Biochemist: The target is an arachnid SH3 domain-binding glutamic acid-rich protein: MTIKVYISGISGNHEIRKQQQRVLFILSSLKIDFEVIDITEMGKENEREFMRTQCKLHNKPNPLPPQVFNEDDYCGDYEDFESANEDDQLRPFLKLGSGKISHGGNGMCEDSKETNQILSNVETGESEALKA

The starting nanobody, numbered sequentially, is: QVQLQESGGGLVQAGGSLRLSCAASGSLPSDSLLGWYRQAPGKQREFVAISILESSSYAGSVKGRFTISRDNAKNTVYLQMNSLEPEDTAVYYCNVNDDDNQYWGQGTQVTVSA

Here is the predicted structure of the unmutated complex.
């Protein structure tokens, strides 16, 4: 399974660039494999439209990069990613199941199968599955 | 401020290899987002590769042929380009993003002849 991060690689918006860098930094520091998809690249109209359609289906009508997917499954935007990271819920947010994430300094974790697999119209209830 | 200088471009026959270097004049934080972009004549600048920490990602057109790397001791970013094709002909630019700053190099020409 590959995490895909949709970005705007030549964005003039400082906030977007900063958010994109932080997402990639966190994924890399946790040794989570990812692929970058630059939606501003020529020939990327299909990928851009896919991102927009999936975000709209998940109540994100004005999607801006960065947007995070597990393969073709929508995980969330920057706010969702950051919130999940702060709560040590990144693995369920990324829909990575109960695998092993090297979380710096605190690698002991028995993951529940709690998944953030649907950031749908229904907010999942609070689930105290695991600390990371 | 940080200044970036690319080198290593040139003329090469299809199937050949080149290694581009991007030397930074100042220290690059370890969390800097490092990248290579290119611009062919009459086209928009397009993404080639990025690296942050130990991770990298590539444009589909160069996957398996190009490799981005860094040498922290030399404060330098590299792009190894193998199996070059005429479509890879472009000016290649080094890019660095840190915090609120973005830096671009002056570019280095790569020309791939049939």
């Amino acid at each position: 399974m590959t995490i895909k991060v949709y970005i705007s690689g030549i964005s003039g918006n400082h906030e977007i660039r900063k958010q994109q860098q932080r997402v990639l930094f966190i994924l890399s520091s946790l040794k989570i494999d990812f692929e970058v998809i630059d939606i501003t690249e020529m020939g990327k109209e299909n990928e851009r439209e896919f991102m927009r359609t999936q975000c709209k289906l998940h109540n994100k009508p004005n999607p801006l990069p960065p947007q995070v997917f597990n393969e073709d499954d929508y995980c969330g935007d920057y706010e969702d990613f950051e919130s999940a990271n702060e709560d040590d819920q990144l693995r369920p947010f990324l829909k990575l199941g109960s695998g092993k994430i090297s979380h710096g300094g605190n690698g002991m974790c028995e993951d529940s199968k709690e998944t953030n697999q649907i950031l749908s119209n229904v907010e999942t209830g609070e689930s105290e599955a695991l600390k990371a | 401020q940080v200044q970036l200088q690319e080198s290593g471009g040139g003329l090469v026959q299809a199937g050949g290899s080149l290694r581009l270097s991007c030397a930074a004049s100042g220290s690059l934080p370890s969390d800097s987002l490092l990248g290579w972009y290119r611009q062919a004549p009459g086209k928009q600048r397009e993404f080639v590769a990025i690296s942050i920490l130990e991770s990298s990602s590539y444009a589909g057109s160069v996957k398996g042929r190009f490799t981005i790397s860094r040498d922290n001791a030399k404060n330098t970013v590299y792009l190894q380009m193998n199996s070059l094709e005429p479509e890879d002909t472009a000016v290649y630019y080094c890019n660095v993003n840190d915090d609120d700053n973005q830096y671009w190099g002056q570019g280095t020409q790569v020309t791939v002849s049939a």

Where do they meet?

Structural biologist: Along the target's helical stretch from His14 to Ser29, its strand from Phe34 to Asp38, and nearby loops. Every structure and binding effect here is computed, not measured.

Biochemist: Does p.Glu54Arg/p.Ser55Leu in CDR2 push affinity up or down?

Structural biologist: Down, by prediction, with no reliable pose. Glu54 pairs with target Lys31, which arginine could repel. Ser55 hydrogen-bonds to target Ser28, which leucine's side chain cannot do.

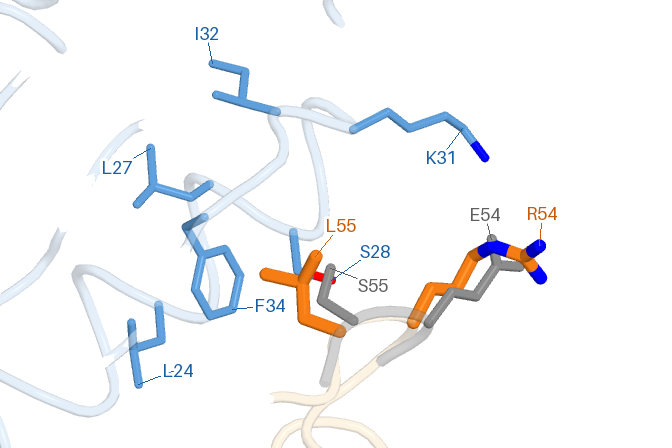
p.Glu54Arg/p.Ser55Leu laid onto the earlier pose near target Ser28 and Lys31, with old side chains gray, new ones orange and target residues blue. Each close-up shows one of several predicted models, with close polar atoms joined by dashes; only those that persist from model to model count as bonds in the text.

Biochemist: Does p.Asp31Ser/p.Ser56Asp make a better or worse binder?

Structural biologist: A better one, computationally, and it becomes the reference. In CDR1, Ser31 keeps aspartate's backbone hydrogen bond to target Gln21 and packing against Phe25. Position 56 loses a faint touch on target Phe34. Perhaps a neutral residue suits the aromatic Phe25, but neither change is isolated.

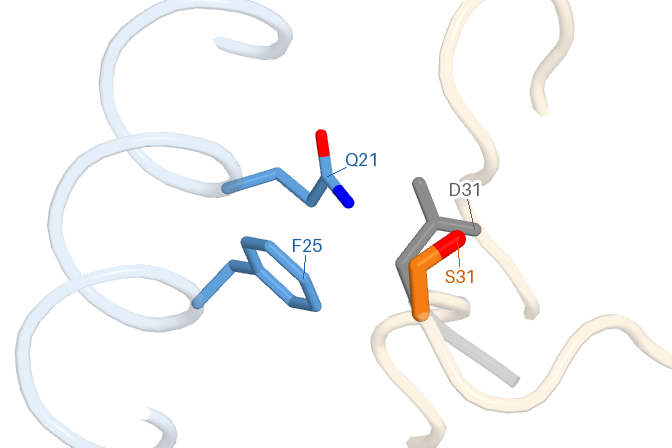
p.Asp31Ser beside target Gln21 and Phe25.

Biochemist: Is p.Ile50Leu/p.Ser57Gln/p.Asn97Gln/p.Asp99Asn beneficial for engagement?

Structural biologist: No, it is predicted to be highly detrimental, and placement becomes uncertain. Ile50 and Ser57 both rest on target Val36, with Ser57 hydrogen-bonding to its backbone. Reshaping them may spoil that fit, though the two marginal CDR3 contacts change too.

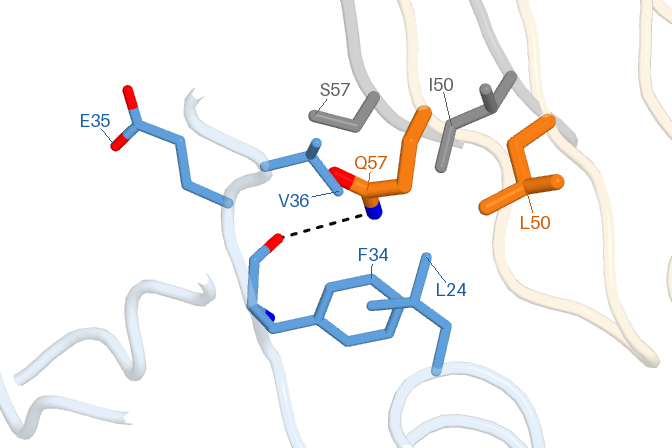
p.Ile50Leu/p.Ser57Gln near target Leu24 and Val36.

Biochemist: Does p.Ser31Asn/p.Leu33Tyr/p.Asp98Thr/p.Gln102Asn weaken or strengthen association?

Structural biologist: It is expected to weaken it greatly, leaving no trustworthy pose. Leu33 nestles against target Gln21 and Leu24, where tyrosine may be too bulky. With Ser31 and the CDR3 contacts to target Gln21 and Arg17 also altered, the cause stays open.

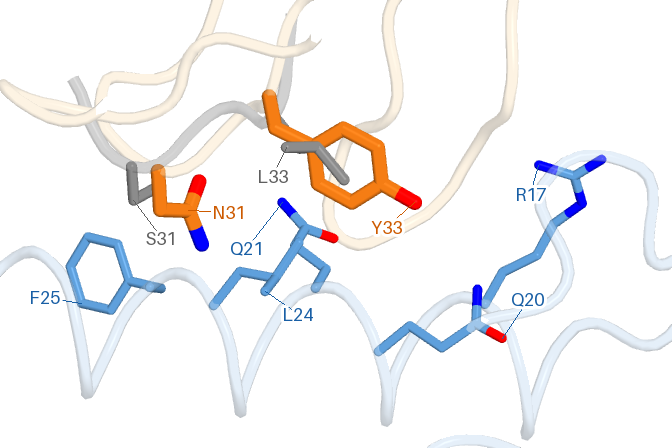
p.Ser31Asn/p.Leu33Tyr near target Gln21, Leu24 and Phe25.

Biochemist: True or false: p.Ser57Tyr/p.Asp99Tyr costs some binding.

Structural biologist: True, a large predicted loss, without a dependable pose. A ring may not fit where little Ser57 reaches the backbone of target Val36. Asp99 only grazes target Lys18 and Gln21, but bulk could matter there too.

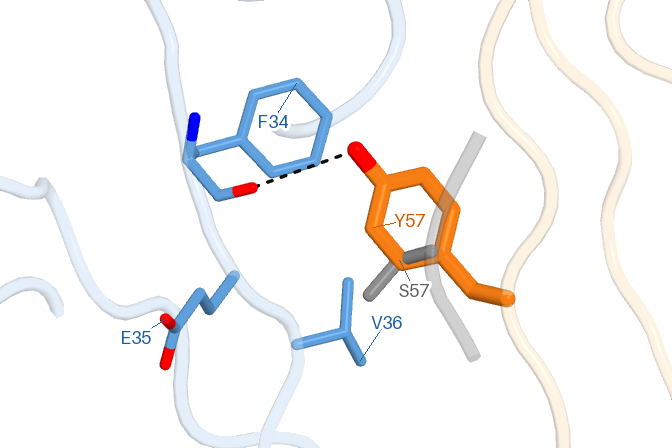
p.Ser57Tyr beside target Phe34, Glu35 and Val36.

Biochemist: Which way does p.Ser31Met/p.Leu33Ala move affinity?

Structural biologist: Far down in the model, which cannot place the binder confidently. Alanine probably gives up Leu33's hydrophobic contact with target Leu24, while methionine may crowd Ser31's place beside target Phe25.

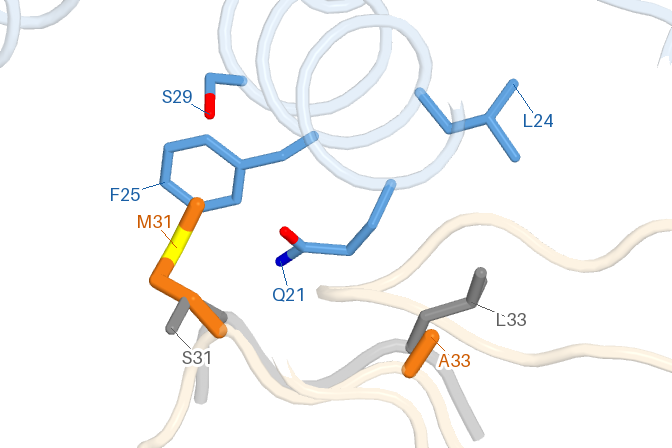
p.Ser31Met/p.Leu33Ala laid onto the earlier pose near target Gln21, Leu24 and Phe25.

Biochemist: Is the binder better or worse with p.Leu53Ala/p.Asn97Gln?

Structural biologist: Much worse, by prediction, with no convincing pose. Leu53 covers target Phe25, Ser28 and Ser29, whereas Asn97 just brushes target Arg17 and Gln21. Losing that hydrophobic cover is my suspicion.

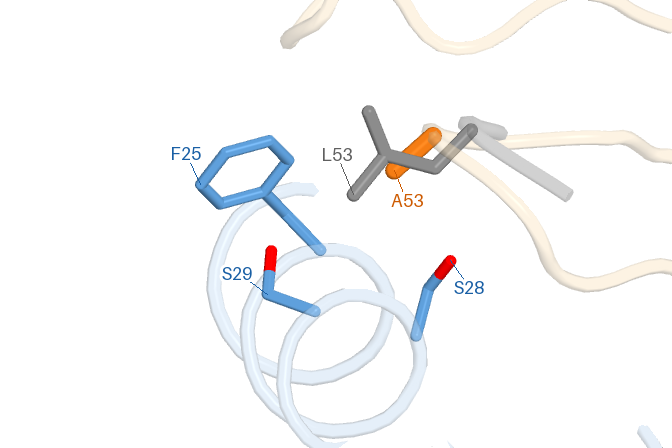
p.Leu53Ala facing target Phe25, Ser28 and Ser29.

Biochemist: Can p.Ser32Ala/p.Asn97Gln/p.Asp99Asn/p.Asn101Asp be regarded as beneficial?

Structural biologist: Yes, computationally, so it becomes the reference. The longer Gln97 lies against target Arg17 and hydrogen-bonds to the backbone of target Gly9. Asn99's backbone and Asp98 now bond to target Gln21, while Asp100 gains a backbone bond to target Arg17 and a salt bridge to Lys18. Ala32 skims target Gln21, Leu33 leaves it, and Asp101 makes no lasting contact. CDR3 seems better seated, though the credit is shared.

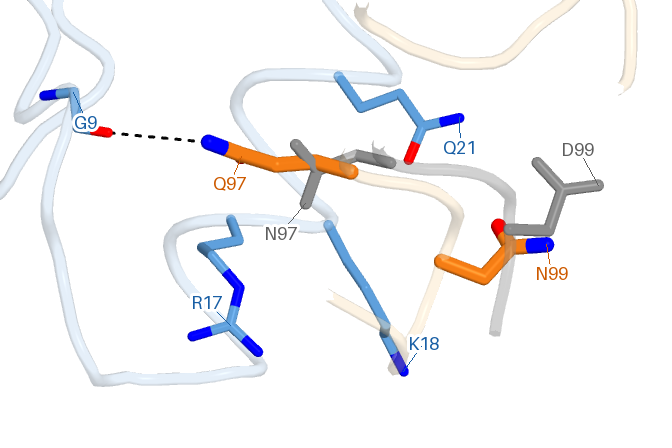
p.Asn97Gln/p.Asp99Asn near target Gly9, Arg17, Lys18 and Gln21.

Biochemist: Does p.Ser31Asp/p.Ala32Ser strengthen or weaken association?

Structural biologist: It weakens the modelled association greatly. Both restored residues keep their local contacts, yet Gln97 loses target Gly9 and Arg17, and Asp98 loses its bond to target Gln21. CDR1 may influence how CDR3 sits.

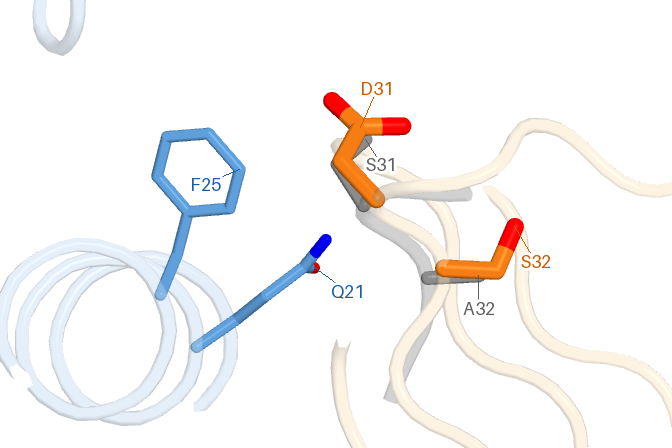
p.Ser31Asp/p.Ala32Ser beside target Gln21 and Phe25.

Biochemist: True or false: p.Ser31Arg/p.Leu33Val/p.Ile52Val/p.Ser55Thr sacrifices binding.

Structural biologist: True, much predicted binding is lost. Arg31 keeps serine's contacts, and Val52 and Thr55 add contact with target Ser28. But the shorter Val33 touches target Gln21 instead of Leu24, and Gln97 leaves target Arg17. Those losses may outweigh the additions.

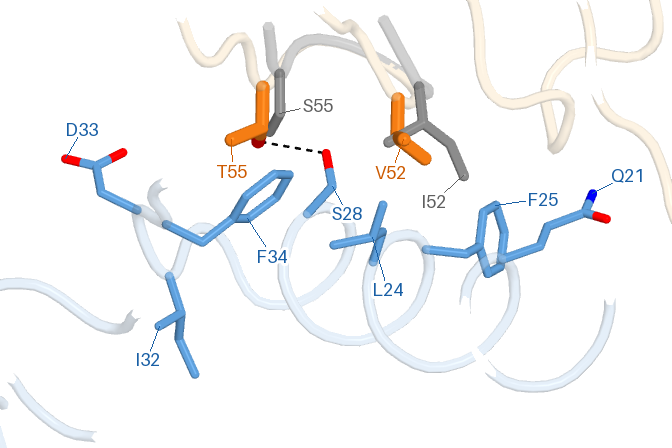
p.Ile52Val/p.Ser55Thr near target Leu24, Phe25, Ser28 and Phe34.

Biochemist: Does p.Asp56Thr/p.Gln102Gly send affinity up or down?

Structural biologist: Up, by prediction, making it the reference. Thr56 lightly touches target Phe34 and Leu33 regains target Gln21. However, Gly102 gives up glutamine's packing on target Arg17, and hydrogen bonds from Gln97, Asp98 and Asp100 disappear. The contacts don't explain this gain.

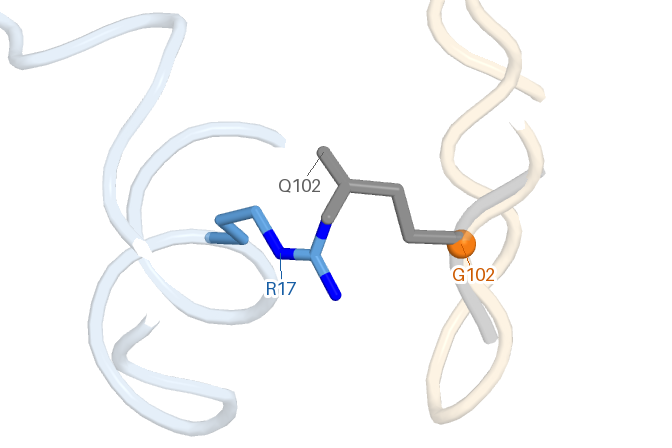
p.Gln102Gly near target Arg17, with the old binder laid onto the new pose.

Biochemist: Does p.Ser31Thr/p.Ser55Asn give a better or worse binder?

Structural biologist: A worse one, in the model. Both keep their contacts, and Asn55 adds packing against target Ser28, but framework Phe47 loses target Val36. The larger side chains may shift the binder on the strand.

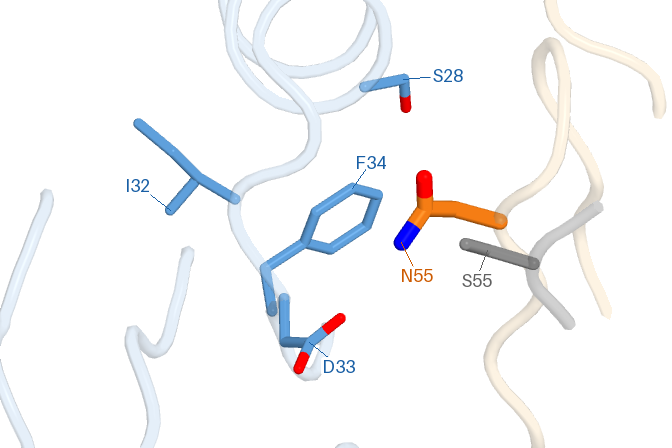
p.Ser55Asn near target Ser28 and Phe34.

Biochemist: Is p.Leu53Gln/p.Ser55Thr beneficial?

Structural biologist: No, the predicted harm is large. Thr55 keeps serine's contacts, and Gln53 still meets target Phe25, trading packing on Ser28 and Ser29 for hydrogen bonds. Those may not repay the cost of stripping water from an amide.

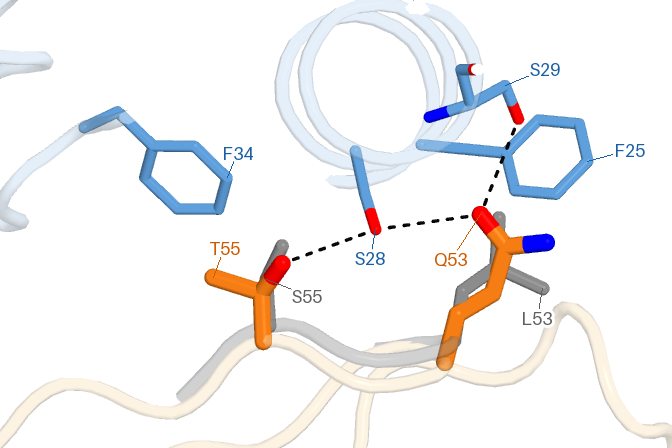
p.Leu53Gln/p.Ser55Thr near target Phe25, Ser28, Ser29 and Phe34.

Biochemist: Does p.Ser57Val/p.Gln97Thr/p.Asp98His/p.Asp100Trp weaken or strengthen association?

Structural biologist: It weakens it sharply, by prediction, and no credible pose emerges. In the reference, Asp100 hydrogen-bonds to target His14 and pairs with Lys18, a salt bridge tryptophan cannot make. Valine lacks Ser57's hydroxyl for target Val36, threonine has less reach toward target Arg17, and Asp98's slight contact changes too. Any could contribute.

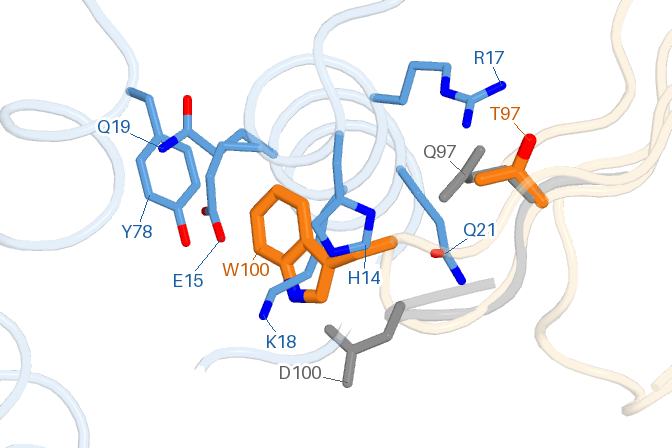
p.Gln97Thr/p.Asp100Trp laid onto the earlier pose near target His14, Arg17 and Lys18.

Biochemist: True or false: p.Ser31Arg/p.Asp98Tyr costs binding.

Structural biologist: True, the computed loss is large. Both keep their predecessors' contacts, and framework Lys63 gains a salt bridge to target Glu35, but Asn99 loses its backbone bond to target Gln21. Added bulk or positive charge near this basic helix may be unwelcome.

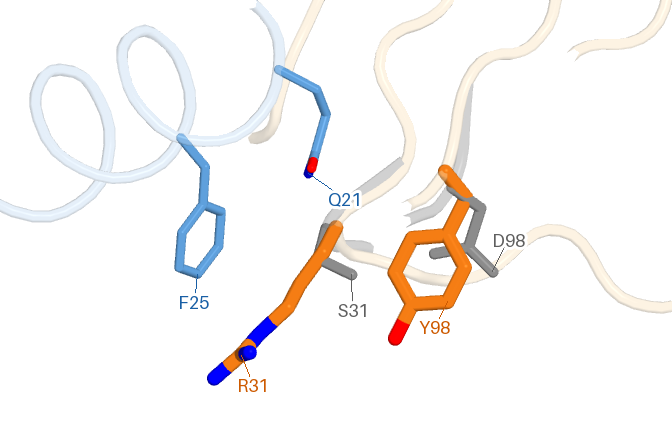
p.Ser31Arg/p.Asp98Tyr beside target Gln21 and Phe25.

Biochemist: Which design comes out best?

Structural biologist: The reference from round eleven, carrying p.Asp31Ser/p.Ser32Ala/p.Ser56Thr/p.Asn97Gln/p.Asp99Asn/p.Asn101Asp/p.Gln102Gly. It is predicted to bind far better than the start, with a confidently modelled interface.

Its sequence is: QVQLQESGGGLVQAGGSLRLSCAASGSLPSSALLGWYRQAPGKQREFVAISILESTSYAGSVKGRFTISRDNAKNTVYLQMNSLEPEDTAVYYCNVQDNDDGYWGQGTQVTVSA

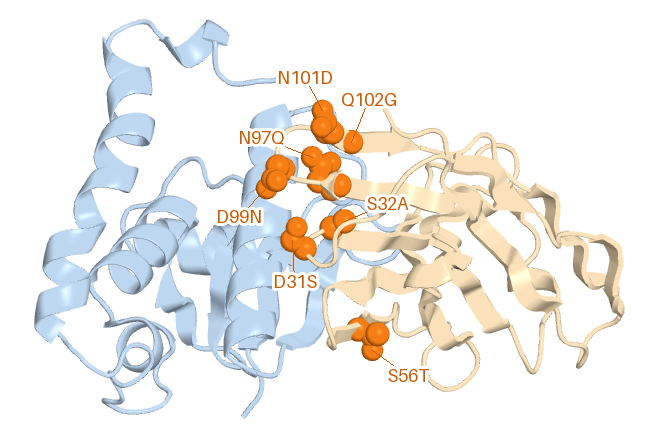
The final complex, with target pale blue, binder pale orange and side chains differing from the start as orange spheres.

Biochemist: What does this target want from a binder?

Structural biologist: The predictions favor hydrophobic Leu33, Ile52 and Leu53 over the target's Leu24 and Phe25, with Phe47 and Ile50 on its Val36 and Tyr37 on its Ile10. They favor small serines at binder positions 31, 55 and 57, meeting target Gln21, Ser28 and Val36 respectively. In CDR3, they favor Gln97 against target Arg17, Asn99 at Gln21, and acidic Asp100 by His14 and Lys18.

Changes came in groups, so individual preferences remain inferences. The predictions argue against enlarging those serines, replacing the leucines with smaller or polar residues, and putting aromatic bulk at positions 98 to 100.